# Minibinder variants against dephospho-CoA kinase

Target, dephospho-CoA kinase: MMIVIGLTGSIGMGKTTTAKLFAEEGVPVLDSDEVVHGLYRAEAVPLIDAAFPGTTISGMVDRQKLGDVLRKNPANFNRLEEIVHPLVRNRQEAFLAKARIDDRAFALLDIPLLFETGAEGRVDKVVVVSCAPEIQRERVLSRPGMTEEKFEMILARQMPDAEKRQRADFVVDSGNGVEAARDQVKEILQKLGA

Starting binder: SEEEDVRVLRSLLSQLKEAKKNGDEEEKEKIKRQIKLFFDFSEDYAPFADFLVDLLDKNNLTIKPVSKFFPKDSKLYKFLVSYVKSR

Backbone model:
Amino acid sequence: MMIVIGLTGSIGMGKTTTAKLFAEEGVPVLDSDEVVHGLYRAEAVPLIDAAFPGTTISGMVDRQKLGDVLRKNPANFNRLEEIVHPLVRNRQEAFLAKARIDDRAFALLDIPLLFETGAEGRVDKVVVVSCAPEIQRERVLSRPGMTEEKFEMILARQMPDAEKRQRADFVVDSGNGVEAARDQVKEILQKLGA
Amino acid sequence: SEEEDVRVLRSLLSQLKEAKKNGDEEEKEKIKRQIKLFFDFSEDYAPFADFLVDLLDKNNLTIKPVSKFFPKDSKLYKFLVSYVKSR
Repeated sequence: MMIVIGLTGSIGMGKTTTAKLFAEEGVPVLDSDEVVHGLYRAEAVPLIDAAFPGTTISGMVDRQKLGDVLRKNPANFNRLEEIVHPLVRNRQEAFLAKARIDDRAFALLDIPLLFETGAEGRVDKVVVVSCAPEIQRERVLSRPGMTEEKFEMILARQMPDAEKRQRADFVVDSGNGVEAARDQVKEILQKLGA
Repeated sequence: SEEEDVRVLRSLLSQLKEAKKNGDEEEKEKIKRQIKLFFDFSEDYAPFADFLVDLLDKNNLTIKPVSKFFPKDSKLYKFLVSYVKSR
């Protein structure tokens, strides 16, 4: 029976790197944010083009043109949601189905805001990626365009890291380098029995 | 335009209120996804979309944690402040 792992963590805690470490151990990984981006250059494109003519260019959704069209009428957001939501569900379901068909011991869903949106019921085990607040701050503020004010805003809308760690089944400490995090990923997978 | 934005958001919030009144949980979640899409297509509001959906859906939150990040003269911001106060 496959174990579905939900991976989450506050901004700057090393979630992306940790997801890659799970993938390097052979765990199939679905990045929820990349699902939506992928749709706008794949199966959503012909549907959006048909529903909102002039909003696609070269096989991709033109987000600015689509946004301009959408705000002309509230009903347009319902039309867009009816296109996008089933496609997101199809990709998530296809991902899990393929992992089961391939007889995978694990599959990982990379879910930003896992606890904040109540998504913990959609996974079997929750892994939280965490590091010291000083390390988090250094990582986030080193990003192009990031400001201390923007960082504080993002943190204000997330569950505190300590509460996330308390609710997690496992915590990966990302503050001691990639290889230390890799060892923890391996240990988690060994404990889960695959 | 900002007037278009306020008109759209007001309509979505009216639909959300009706779905809550009817106890239609599936429709409520569908409208919340539409509100999120609405904010996702605005550069100024996209980073806050999930918070803004929660703010508008729930009665126990205030705009104060994020108010300093919005243009105070915008019609959309003024609408958000007014809506939160009047519910």

All structures and shifts in binding described here are computed predictions, and none has been checked by experiment.

1. The round changes the starting binder by Glu4→Gln, Gln34→His, Phe41→Ile and Asp50→Met. On the target, Glu4 touches Arg71, Gln34 hydrogen-bonds to Asn78, Asp50 meets Leu113, and Phe41 sits among Arg63, Leu66, Gly67, Leu70 and Leu80. In the prediction, this variant seems to bind far less strongly than the start, which remains the incumbent. No reliable complex emerges. Losing the well-surrounded Phe41 ring is a plausible cause, but no change is isolated.

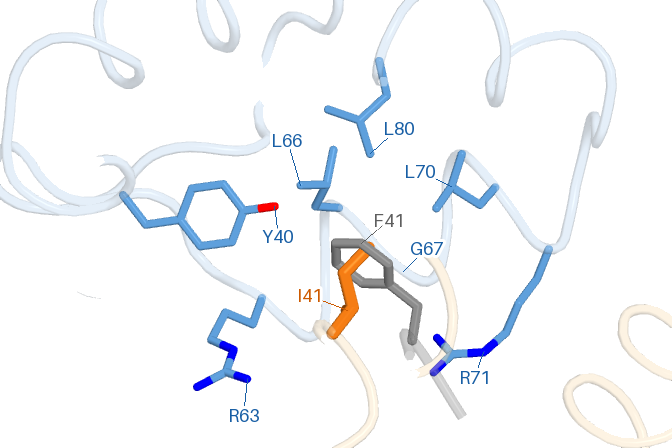
Binder Phe41→Ile, old side chain gray and new one orange, with target residues including Leu66, Leu70 and Leu80 in blue. These views use one predicted model apiece and draw its polar contacts as dashes; a bond that most other predictions lack is treated as absent in the text.

2. The changes are Arg7→Ser, Val8→Ile, Leu37→Met and Phe48→Tyr. Arg7 grazes target Pro74, Val8 rests against Arg71, Pro74 and Phe77, Leu37 against Phe77, Leu80 and Glu81, and Phe48 against Met153. Carrying these changes, the binder is expected to attach less firmly, so they are dropped. Ile8 adds target Asn73 and Met37 adds Val84, while Tyr48 keeps its partner and Ser7 has none. The added contacts do not explain the loss.

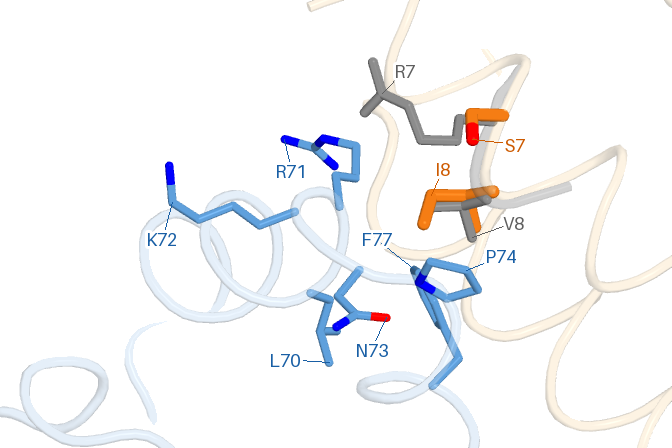
Binder Val8→Ile and Arg7→Ser beside target Arg71, Asn73, Pro74 and Phe77.

3. Val8→Phe, Arg33→Glu, Lys68→Gln and Phe69→Leu come together. Val8 lies by target Pro74, Arg33 forms a salt bridge with Glu81, Phe69 covers Glu149, Lys150 and Met153, and Lys68 has no lasting partner. The prediction: likely a far poorer binder than the incumbent, which stays. The variant finds no dependable placement. Repulsion from target Glu81 or crowding at binder position 8 could be responsible.

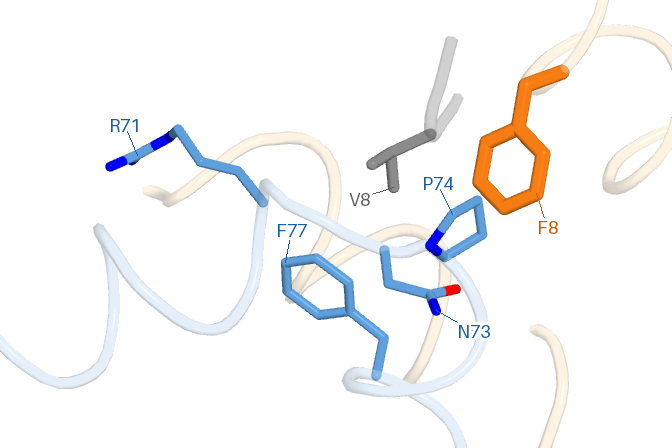
Binder Val8→Phe, overlaid on the earlier pose, near target Arg71, Pro74 and Phe77.

4. Leu37→Phe alone enlarges a residue of the binder's second helix that touches target Phe77, Leu80 and Glu81. The sequence containing it is predicted to bind far more loosely, so leucine stays. No convincing bound structure results, suggesting that this nonpolar site cannot accommodate a rigid ring.

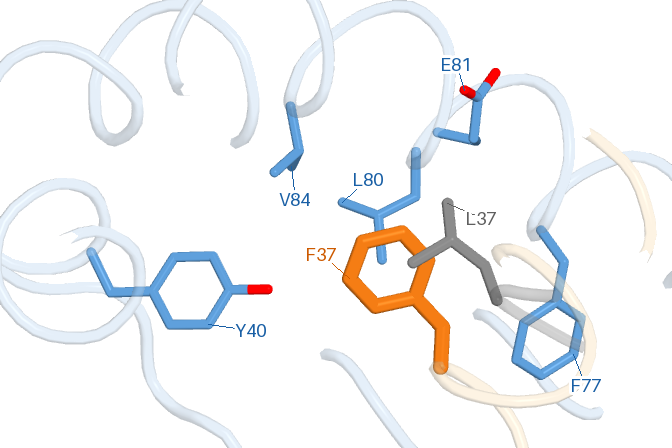
Binder Leu37→Phe among target Phe77, Leu80, Glu81 and Val84.

5. The round combines Glu25→Lys, Gln34→Ser, Tyr45→Phe and Phe48→Tyr. Gln34 touches target Phe77 and Glu81 and hydrogen-bonds to Asn78, Phe48 touches Met153, and the other two make no persistent contact. As modelled, this variant seems to bind more strongly, and it becomes the incumbent. Ser34 keeps a hydrogen bond to target Asn78, binder Gln15 gains one, and Tyr48 shifts to target Ile154. The smaller serine may admit Gln15, but the credit cannot be divided.

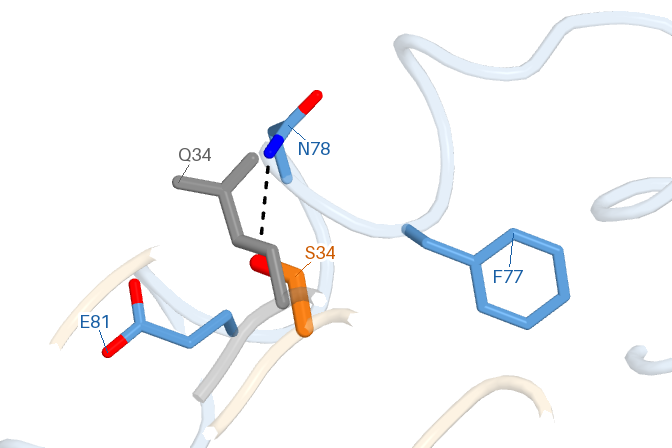
Binder Gln34→Ser facing target Phe77, Asn78 and Glu81.

6. Val8→Tyr replaces the first-helix residue lying against target Arg71, Pro74 and Phe77. Carrying it, the binder is expected to attach far less firmly, and valine is kept. No trustworthy pose remains. Tyrosine is probably too bulky here, which also fits the phenylalanine variant in round 3.

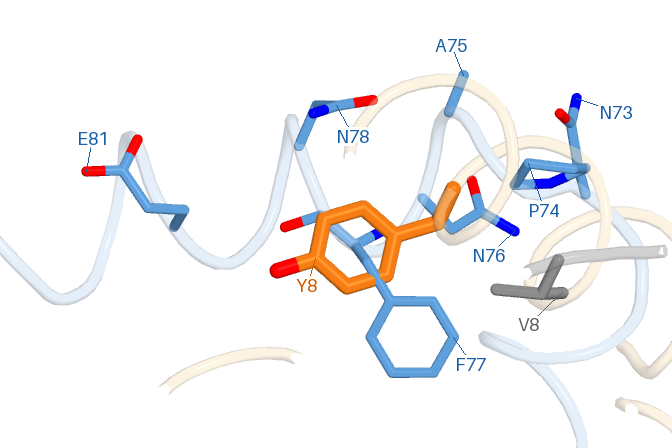
Binder Val8→Tyr, overlaid on the earlier pose, near target Pro74, Phe77 and Asn78.

7. Phe38→Ile alters the binder ring that rests on target Phe77. The computed verdict: likely a much poorer binder than the incumbent, so phenylalanine stays. The complex becomes uncertain. Since isoleucine is also hydrophobic, the reach or flat face of the ring is probably what matters.

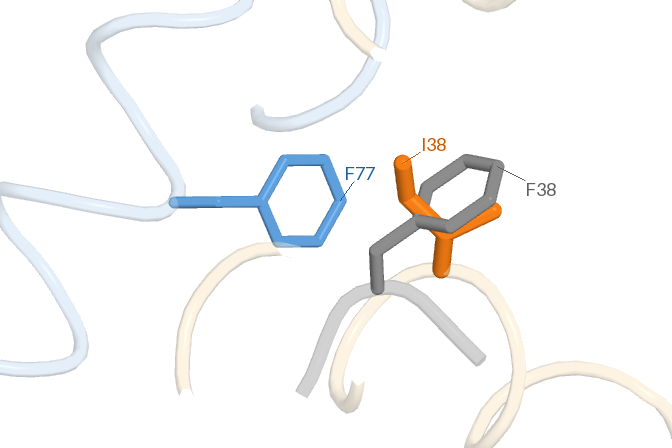
Binder Phe38→Ile, overlaid on the earlier pose, beside target Phe77.

8. The changes are Lys30→Thr, Phe38→Tyr and Leu55→Gln. Lys30 pairs with target Glu82, Phe38 meets Phe77, and Leu55 leans on Arg157. The sequence containing them is predicted to bind much more loosely and is set aside. Without a reliable pose, a lost salt bridge cannot be told apart from the cost of making packing residues more polar.

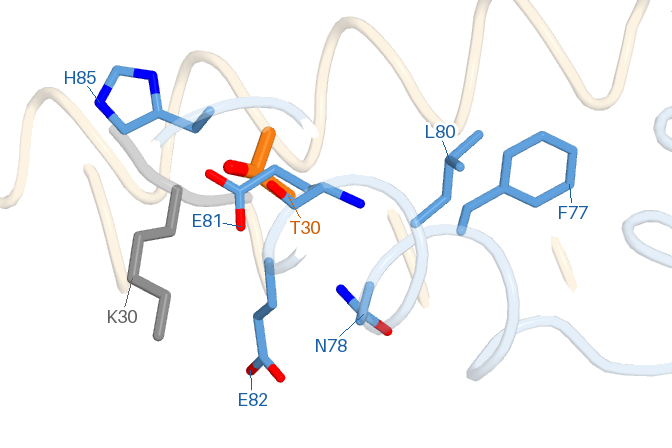
Binder Lys30→Thr, overlaid on the earlier pose, near target Glu81, Glu82 and His85.

9. Tyr48→Phe, Asp54→Phe and Asn60→Glu come together. Tyr48 touches target Ile154, Asp54 only brushes Glu116, and Asn60 has no regular partner. In the prediction, this variant seems to bind far more strongly, and it becomes the incumbent. Phe48 contacts target Met146 and Ile154, Phe54 covers Leu113 and Glu116, and Glu60 forms a salt bridge with Arg157. Binder Asp50 and Lys64 also reach target Pro112 and Met153, respectively. Replacing an acid near Glu116 with nonpolar surface and complementing Arg157 may both help, though neither is tested alone.

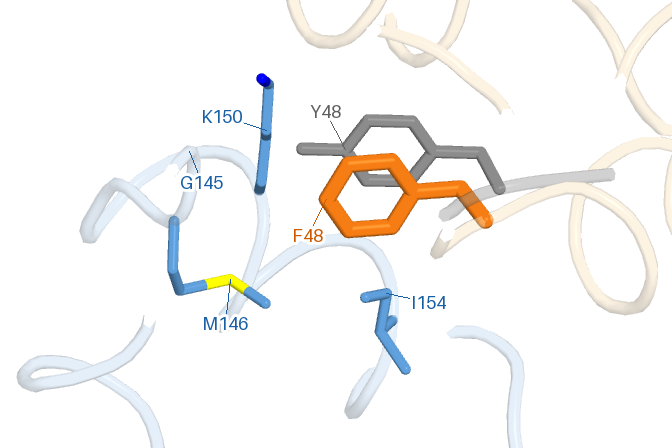
Binder Tyr48→Phe beside target Met146, Lys150 and Ile154.

10. Ser34→Gln restores the starting residue where serine hydrogen-bonds to target Asn78. Carrying it, the binder is expected to attach about as firmly, so the incumbent stands. Glutamine regains target Phe77, Glu81 and the Asn78 backbone, but binder Gln15 loses its bond to Asn78. The two arrangements may be roughly equivalent.

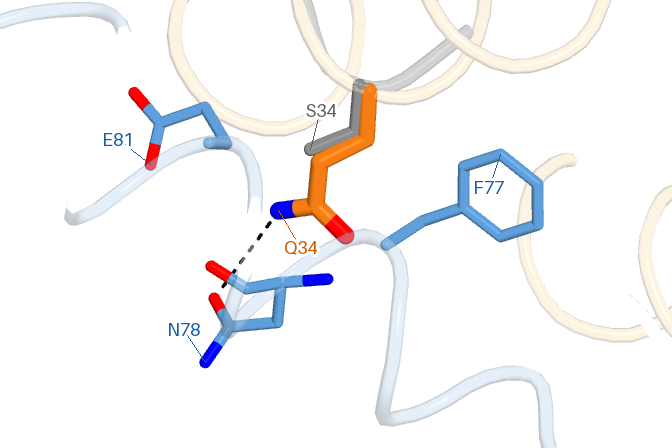
Binder Ser34→Gln facing target Phe77, Asn78 and Glu81.

11. Phe69→Ala trims a fourth-helix ring lying across target Lys150, Met153 and Ile154. The prediction: likely a poorer binder than the incumbent, which is retained. Alanine no longer reaches Ile154, and contacts shift elsewhere. The ring probably supplies nonpolar coverage that a methyl group cannot.

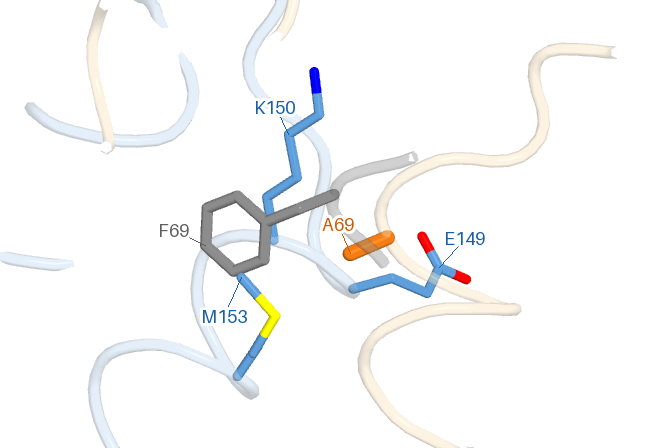
Binder Phe69→Ala, with the old binder overlaid on the new pose, near target Glu149, Lys150 and Met153.

12. Ser34→Ala removes the hydroxyl that bonds to target Asn78. The sequence containing it is predicted to bind about as tightly, and serine stays. Alanine only skims target Phe77, Asn78 and Glu81, so this hydrogen bond appears dispensable.

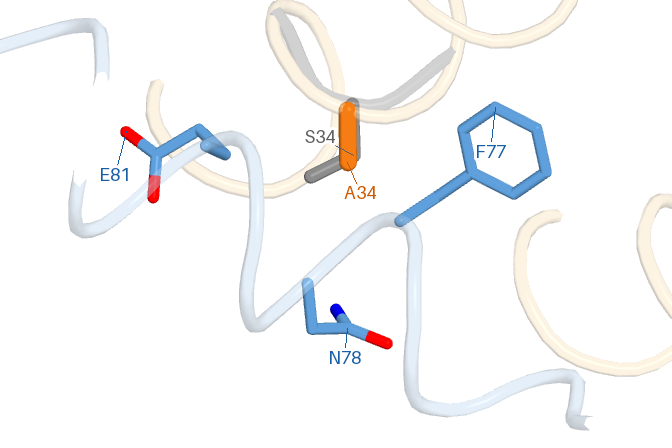
Binder Ser34→Ala facing target Phe77, Asn78 and Glu81.

13. The round combines Glu4→Ala, Lys30→Glu and Leu55→Ile. Glu4 and Lys30 form salt bridges with target Lys72 and Glu82, respectively, and Leu55 touches Arg157. As modelled, the variant seems to bind less strongly and is not kept. Both bridges disappear, while Ile55 still meets Arg157. Lost charge pairing, with a new acid facing target Glu81, is the likeliest reason.

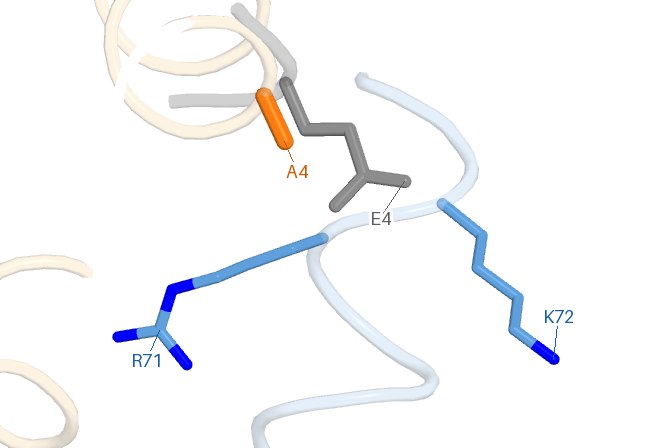
Binder Glu4→Ala beside target Arg71 and Lys72.

14. The changes are Gln15→Met, Phe38→Asp, Phe48→Arg and Asp50→Ala. Gln15 bonds to target Asn78, Phe38 meets Phe77, Phe48 meets Met146 and Ile154, and Asp50 touches Pro112. Carrying these, the binder is expected to attach far less firmly, and the incumbent stands. No credible complex forms, plausibly because charges replace two rings facing nonpolar surfaces.

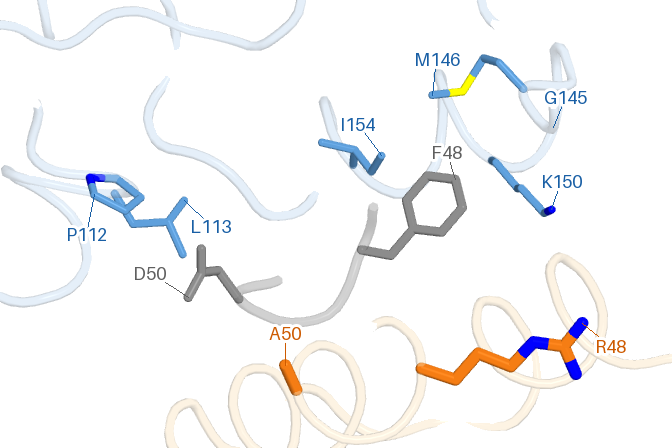
Binder Phe48→Arg and Asp50→Ala, overlaid on the earlier pose, near target Pro112, Met146 and Ile154.

15. Leu12→Lys, Ser34→Thr, Phe51→Val and Leu55→Phe come together. Leu12 grazes target Phe77 and Asn78, Ser34 bonds to Asn78, Phe51 covers Ile154 and Arg157, and Leu55 touches Arg157. The computed verdict: likely a poorer binder, so nothing carries forward. Lys12 gains hydrogen bonds to target Pro74 and Asn78, Thr34 packs without one, and Phe55 adds Met153. However, Val51 loses target Arg157 and binder Phe54 leaves Leu113, so disturbed packing along the third helix may outweigh the gains.

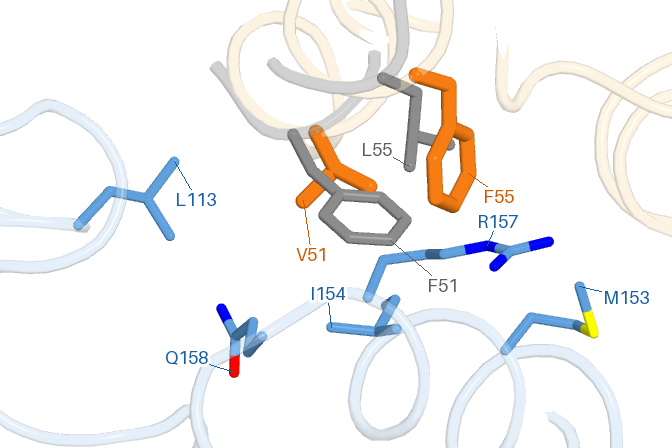
Binder Phe51→Val and Leu55→Phe near target Leu113, Met153, Ile154 and Arg157.

16. The round combines Asp5→Phe, Phe48→Thr and Glu60→Asp. Asp5 and Glu60 pair with target Arg71 and Arg157, respectively, while Phe48 rests on Met146 and Ile154. The sequence containing these changes is predicted to bind far more loosely and is dropped. None of the new residues keeps a lasting contact. Phe5 lacks the charge, and Thr48 and Asp60 are probably too short, though each one's share is unknown.

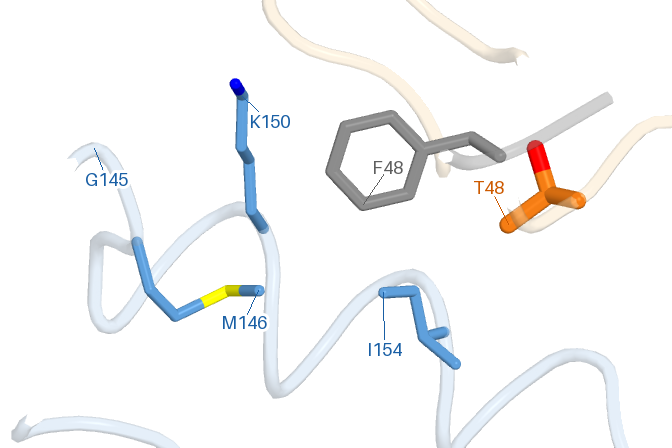
Binder Phe48→Thr beside target Met146, Lys150 and Ile154.

17. Lys68→Val replaces a fourth-helix residue that touches target Glu149. In the prediction, this variant seems to bind more strongly, and it becomes the incumbent. Valine keeps Glu149 and adds target Lys150 and Met153, although binder Asp50 leaves Pro112. A compact nonpolar group probably suits the methionine and avoids a like charge near Lys150.

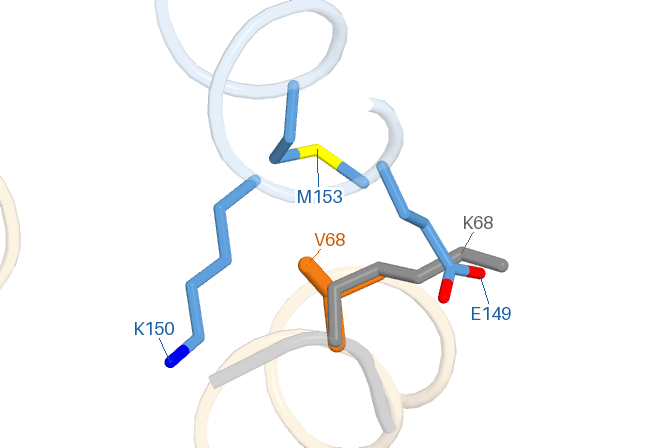
Binder Lys68→Val against target Glu149, Lys150 and Met153.

The best design overall is that of round 17: SEEEDVRVLRSLLSQLKEAKKNGDKEEKEKIKRSIKLFFDFSEDFAPFADFLVFLLDKNELTIKPVSVFFPKDSKLYKFLVSYVKSR

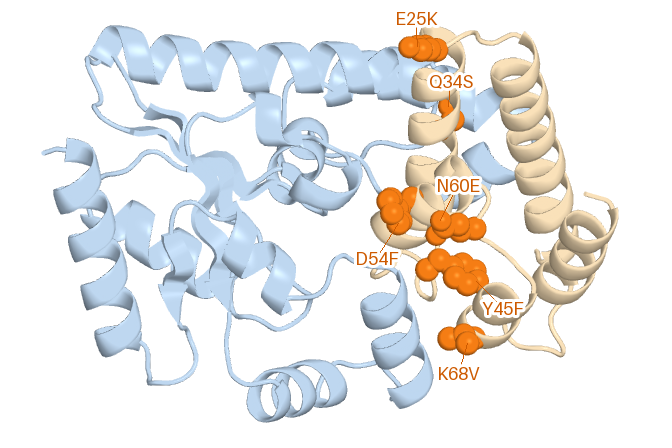
The final complex, target pale blue and binder pale orange, with side chains that differ from the start as orange spheres.

This design carries Glu25→Lys, Gln34→Ser, Tyr45→Phe, Asp54→Phe, Asn60→Glu and Lys68→Val. It is predicted to bind far better than the start, with a confidently modelled interface.

The predictions favor nonpolar coverage of two target regions. Around target Leu70, Phe77 and Leu80, they favor a small residue at binder position 8, leucine at 37, and phenylalanine at 38 and probably 41. Rings at 8 or 37 are best avoided, whereas position 34 accepts serine, glutamine or alanine. Around target Leu113, Met146, Met153 and Ile154, they favor valine at binder position 68 and phenylalanine at 69. Phenylalanines at 48, 51 and 54 also look useful, though that evidence comes from combined changes.

Around this packing, the predictions favor complementary charges: binder Asp5 against target Arg71, and binder Lys30 and Arg33 against target Glu82 and Glu81. Variants with acids at 30 or 33, or charges replacing the interface rings, fare worse. Binder Glu60 may help by pairing with target Arg157, but that bridge is not evident in the final model.